Editing a minibinder against phospholipase A2 PC17

The target was basic phospholipase A2 PC17 from Laticauda laticaudata.

Target sequence: NLIQFTYLIECANKGRRTSFNYADYGCYCGIGGSGTPVDKLDRCCKTHDECYAQAEKKGCYPKLTMYNYYCGEGGPYCNSKTECQRFVCDCDVRAADCFARYPYNNKNYNINTSKRCK

Starting binder sequence: GPLSRAEILEKAKKLVKPDAVLEQAKRMHEDAKAAGAPEQKVKLLGRFVKTFKEEIGKVEREPSNVSPEELEAIKEGFRQQ

Folding the sequences together gives this model.
């Protein structure tokens, strides 16, 4: 679920950034999404949004589903049993790892999405 | 055994107490407000409360698409990993 996702983000970032950094970034990180991603971090969010859309199409509830995971030295890992739990956990781990891989550009936080995300 | 759509909906309403997740979000939101946390954190937590309420509503409206396993995963309380 979304609370667990915040923990995965912080696990992958190894404490460098809180989940709040990604709550309103670019065109896709946060609520909704449209237009061309502004950078590679924003592309991580678009991919995550698409992963959630696929989960919903399969009958999963990605924002609510409780899954099992752990935070190891190499970052977050999924340990989930059901198809929905595994699919959603994989969406979140991939996004958390993606966020940690690319630079965070402060100028892309809280942009004017109605003007810039067409 | 095979349950009708109406029976699945009724079980979802009675058994889907994602109270653990929704109550956790509500508590986190109230604690952040009481602690004077940064506005961005308070807004995010308030958005979680709203989002969880909305998603629970989807489960209640479309119970025929919810497998027993997914229903259990939704209502299972948060466990520290």
């Amino acid at each position: 679920n979304l609370i667990q996702f915040t923990y995965l983000i912080e696990c992958a970032n190894k404490g460098r950034r809180t989940s709040f950094n990604y709550a309103d970034y670019g065109c896709y990180c946060g609520i909704g999404g449209s237009g061309t991603p502004v950078d590679k971090l924003d592309r991580c969010c678009k991919t995550h949004d698409e992963c959630y859309a696929q989960a919903e199409k399969k009958g999963c509830y990605p924002k609510l589903t409780m899954y099992n995971y752990y935070c190891g030295e190499g970052g977050p890992y999924c340990n989930s049993k059901t198809e929905c739990q595994r699919f959603v956990c994989d969406c979140d781990v991939r996004a958390a790892d993606c966020f940690a891989r690319y630079p965070y550009n402060n100028k892309n936080y809280n942009i004017n999405t109605s003007k810039r995300c067409k | 055994g095979p349950l009708s759509r109406a029976e699945i909906l009724e079980k979802a309403k009675k058994l889907v107490k994602p109270d653990a997740v929704l109550e956790q979000a509500k508590r986190m939101h109230e604690d952040a407000k009481a602690a004077g946390a940064p506005e961005q954190k308070v807004k995010l937590l308030g958005r979680f409360v709203k989002t969880f309420k909305e998603e629970i509503g989807k489960v209640e409206r479309e119970p025929s698409n919810v497998s027993p396993e997914e229903l259990e995963a939704i209502k299972e309380g948060f466990r520290q990993q």

All structures and binding outcomes described here were computed by a predictive model, and none was measured.

Trial 1 made the edits E70→I + Q81→H in the starting binder. E70, on helix 3, hydrogen-bonded to target T65 and lay against target C84, while the terminal Q81 had no lasting contact. The pair underperformed in silico and was dropped. The variant could not be placed reliably on the target, so its contacts were unknown. An isoleucine side chain cannot keep the hydrogen bond, which may have mattered, but either edit could have been responsible.

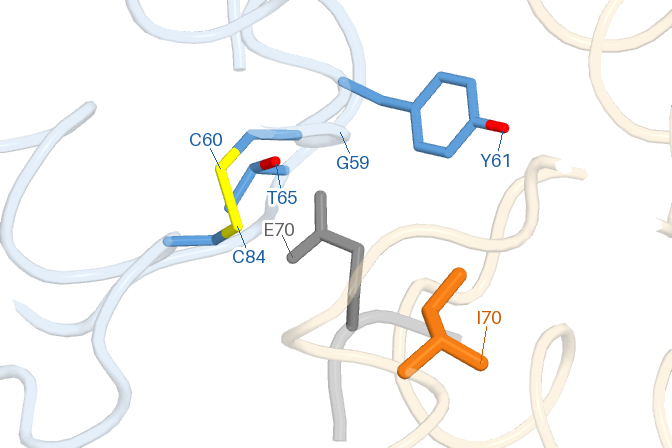
The binder edit E70→I is shown with the old side chain in gray, the new one in orange, and target G59, C60, Y61, T65 and C84 in blue. Dashes in these pictures mark polar contacts in a single prediction; some don't hold up in repeat predictions, and the text doesn't count them.

Trial 2 tried V21→F + N65→D, again in the starting binder. V21, on helix 1, rested on target M66, and the loop residue N65 grazed target G59. The combination was predicted to be severely damaging and was discarded. No dependable binding arrangement emerged. A phenyl ring may have been too bulky for the space that valine filled, although the new negative charge at position 65 could also have contributed.

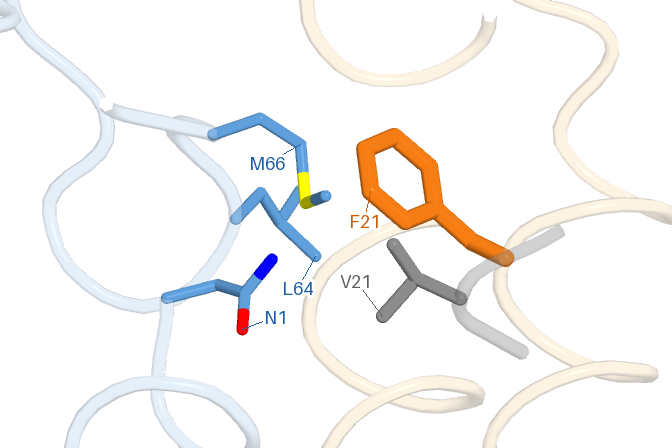
V21→F is shown with target N1, L64 and M66.

Trial 3 introduced P18→F on binder helix 1, where the proline had no consistent contact with the target. The variant came out far ahead in the prediction and became the running best. F18 settled against target Y61 and L64, and the binder shifted so that its K14 leaned on target Y61 and its E62 hydrogen-bonded to the same tyrosine. The ring probably helped by covering a patch of aromatic and aliphatic surface. Removing proline, which cannot donate a backbone hydrogen bond, may also have steadied the helix.

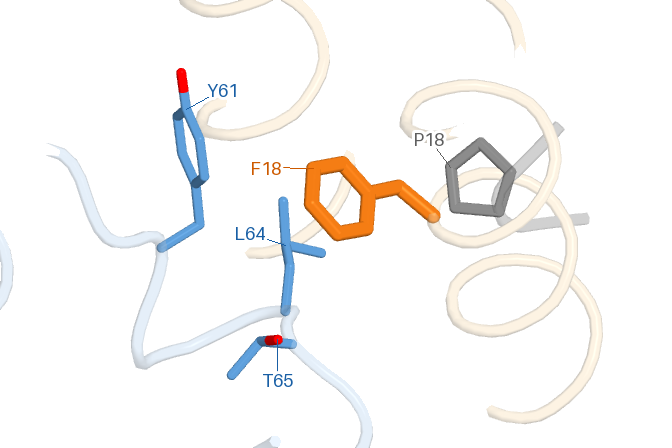
P18→F is shown with target Y61, L64 and T65.

Trial 4 added K41→V + F52→Y, both on helix 2, to the binder carrying F18. K41 had lain against target F20, and F52 among target L2, I3 and L64. The result fell far behind the running best in the prediction, and neither edit was kept. V41 still touched target F20. Y52 contacted target N1, L2 and L64, with hydrogen bonds to N1 and the backbone of L2 and I3. Binder T51 gained contact with target L2, but binder V21, Q24 and E62 lost their links to target N1, I3 and Y61, respectively. Accommodating a hydroxyl in a largely nonpolar site plausibly disturbed the surrounding fit, though the effect of K41→V was not separated. New hydrogen bonds did not guarantee a better design.

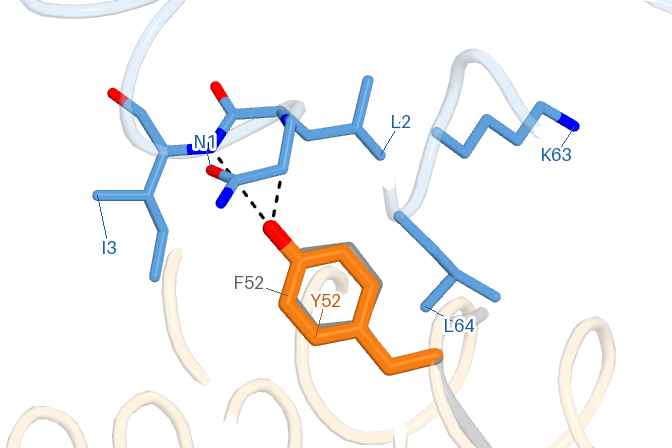
F52→Y is shown with target N1, L2, I3, K63 and L64.

Trial 5 made the single edit K14→Q, replacing the helix 1 lysine that leaned on target Y61. It was predicted to be tolerated, with no gain, so the running best stood. Q14 only brushed the tyrosine, which suggested that neither the lysine's contact nor its charge contributed much.

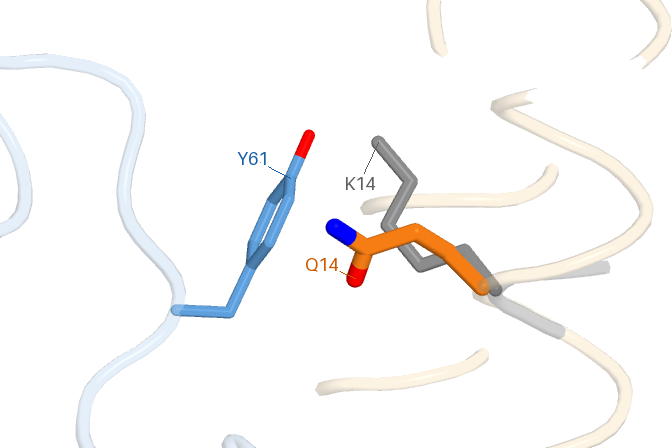
K14→Q is shown with target Y61.

Trial 6 combined K14→D + F48→L. Binder K14 had touched target Y61, while F48, on helix 2, spanned target L2, I3 and T6. The variant drew level with the running best in silico and was not adopted. D14 scarcely reached target Y61, L48 retained only target L2, and binder E62 lost its hydrogen bond to Y61. A smaller hydrophobic side chain apparently sufficed at position 48, and the lost contacts may have been worth less than their appearance suggested.

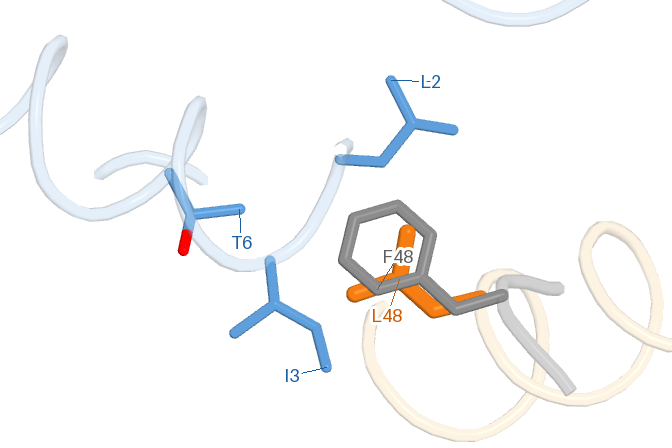
F48→L is shown with target L2, I3 and T6.

Trial 7 tested Q40→R on binder helix 2, where the glutamine rested on target F20 in the running best. The edit came out neither ahead nor behind in the prediction, leaving the running best unchanged. R40 lay against target F20 and Y109 and hydrogen-bonded to target N21 and Y109. Arginine's long chain and flat, polar tip suit such a mix of rings and polar groups, but the cost of immobilizing it may have offset the added contacts.

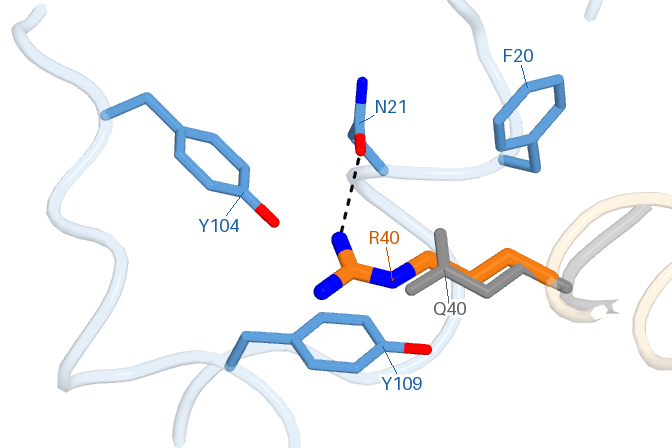
Q40→R is shown with target F20, N21, Y104 and Y109.

Trial 8 reversed a charge with E30→R, at a helix 1 position that made no stable contact with the target. This was predicted to be tolerated but brought no benefit, and it was not retained. R30 also stayed clear of the target, which probably explained why its charge mattered so little.

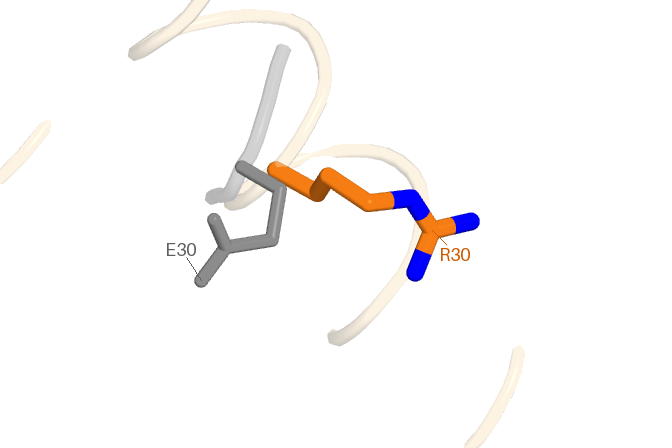
E30→R is shown with no target residue near enough to be drawn.

Trial 9 made R47→L on binder helix 2. The arginine had hydrogen-bonded to the backbone of target A23 and touched target I31. The variant matched the running best in silico and was set aside. L47 kept the contact with target I31 but not the hydrogen bond, and binder Q40 parted from target F20. Nonpolar contact with the isoleucine may have been the useful part of arginine's role, and leucine could supply that too.

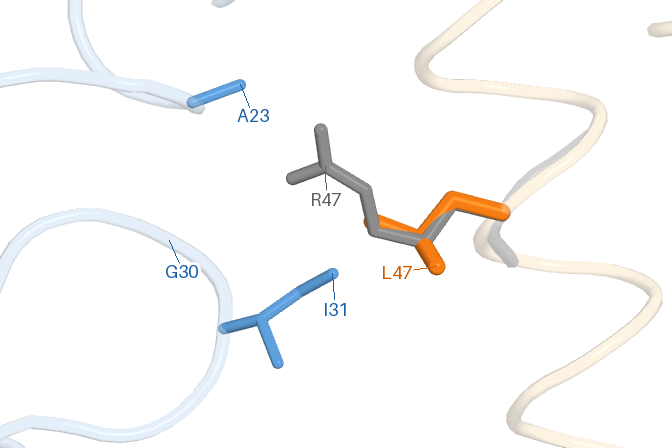
R47→L is shown with target A23, G30 and I31.

Trial 10 paired K14→P + Q40→K, at binder positions that had touched target Y61 and F20, respectively. The prediction was essentially unchanged, and neither edit was carried forward. P14 made no persistent contact, while K40 lay along target F20 and Y109. As with glutamine and aspartate, the lysine at position 14 seemed dispensable, although a small loss there could have been masked by a gain at position 40.

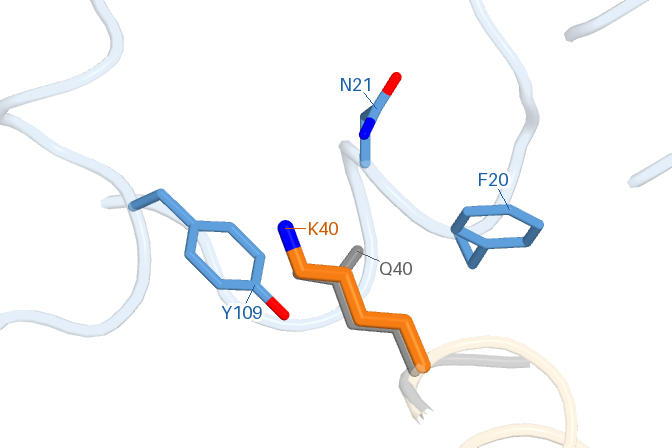
Q40→K is shown with target F20, N21 and Y109.

Trial 11 applied K17→E + Q40→R. Binder K17, on helix 1, had no regular partner on the target, and Q40 rested on target F20. The pair slightly outperformed the running best in silico and replaced it. E17 lay against target M66 and hydrogen-bonded to its backbone, while R40 touched target F20 and Y109 and hydrogen-bonded to target N21. Because Q40→R alone had made no difference on the same background, the gain probably depended on E17, by itself or together with R40. A carboxylate is well suited to accepting a hydrogen bond from a backbone NH.

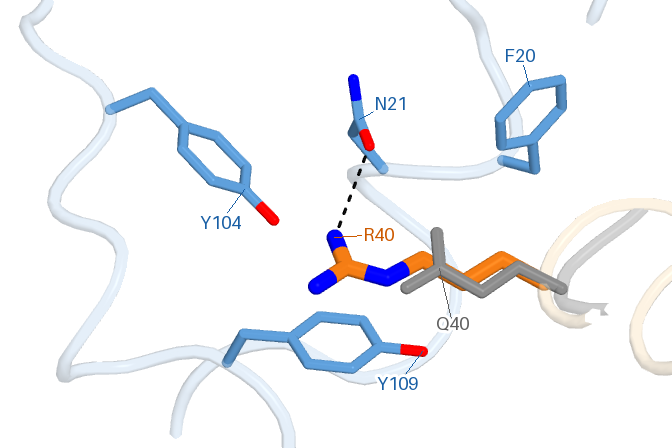
Q40→R is shown with target F20, N21, Y104 and Y109.

Trial 12 made R40→K + F48→L in this new running best. Binder R40 had engaged target F20, N21 and Y109, and F48 had covered target L2, I3 and T6. The edits were predicted to be tolerated, without improvement, and were not kept. K40 held on to both aromatic residues but lacked the bond to target N21, and L48 again touched only target L2. Binder L44 lost contact with target A23, and binder E62 its bond to target Y61. Taken with trials 6 and 10, this suggested some latitude at both edited positions.

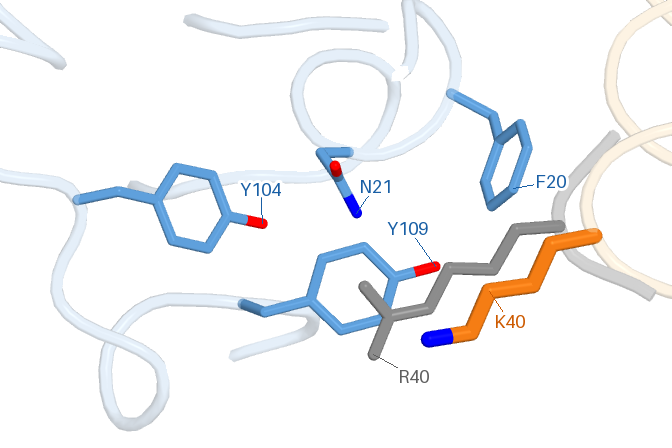
R40→K is shown with target F20, N21, Y104 and Y109.

Trial 13 introduced P63→A in the binder loop after helix 2, where proline had no sustained contact with the target. The edit was predicted to be slightly advantageous and was carried into the running best. A63 made no sustained contact either, but binder K11 gained a hydrogen bond to target Y61. A more flexible loop may have let the helices settle differently, though no contact at the edited site explained the gain.

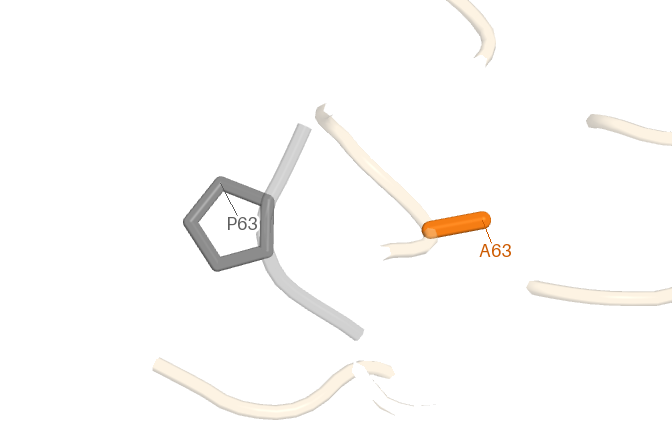
P63→A is shown with the old binder laid onto the new pose and no target residue near enough to be drawn.

Trial 14 shortened an acidic side chain on binder helix 2 with E55→D. The glutamate had touched target K63 and L64 and formed a salt bridge with K63, while sitting near the like charge of target E56. The variant came out about even in the prediction and was not adopted. D55 only skimmed target K63 and L64, and binder T51 picked up a contact with K63. That contact, or less repulsion from target E56, may have compensated for the lost salt bridge.

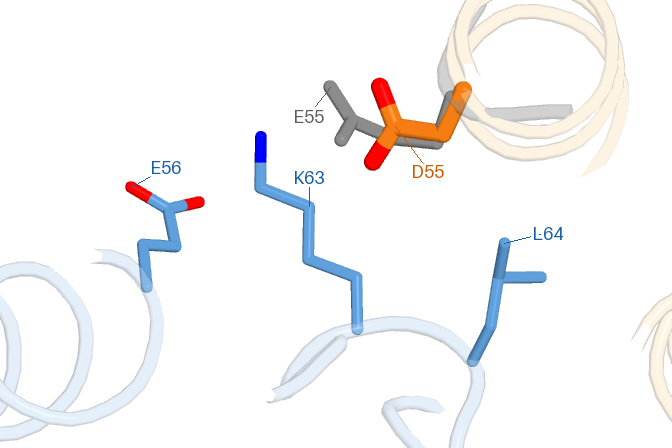
E55→D is shown with target E56, K63 and L64.

The best design overall came from trial 13 and carried K17→E + P18→F + Q40→R + P63→A. It far outperformed the starting binder in silico, and its interface was predicted with confidence.

Final binder sequence: GPLSRAEILEKAKKLVEFDAVLEQAKRMHEDAKAAGAPERKVKLLGRFVKTFKEEIGKVEREASNVSPEELEAIKEGFRQQ

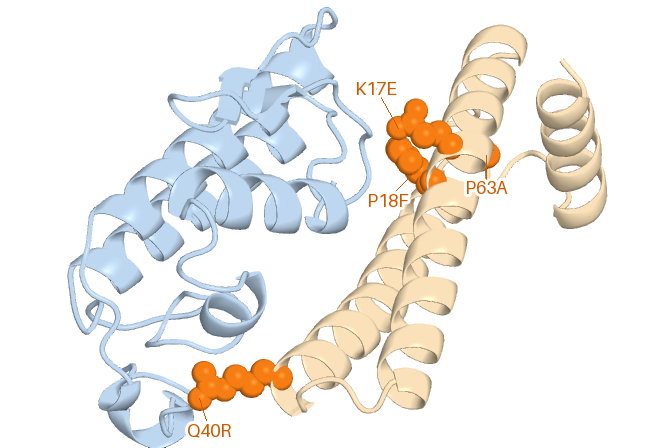
The whole final complex is shown with the target in pale blue, the binder in pale orange, and the side chains that differ from the start as orange spheres.

Against this target, the predictions favored hydrophobic coverage above all. The clearest gain came from phenylalanine at binder position 18, against target Y61 and L64, a patch also contacted by binder I56 and V59. Binder F48 and F52 covered target L2 and I3, with leucine tolerated at 48, while binder V21 met target N1 and M66. Smaller gains came with alanine at binder position 63 and, in the presence of R40, glutamate at 17 reaching the backbone of target M66.

The predictions were more permissive elsewhere on the binder, accepting glutamine, arginine or lysine at 40 beside target F20, arginine or leucine at 47 beside target I31, either acid at 55, and varied residues at 14. Extra hydrogen bonds alone were no reliable guide. The predictions disfavored the variants with a bulky ring at 21, a hydroxyl at 52 or isoleucine at 70. Each of these came with a second edit, so keeping V21, F52 and E70 was the cautious reading rather than a demonstrated requirement.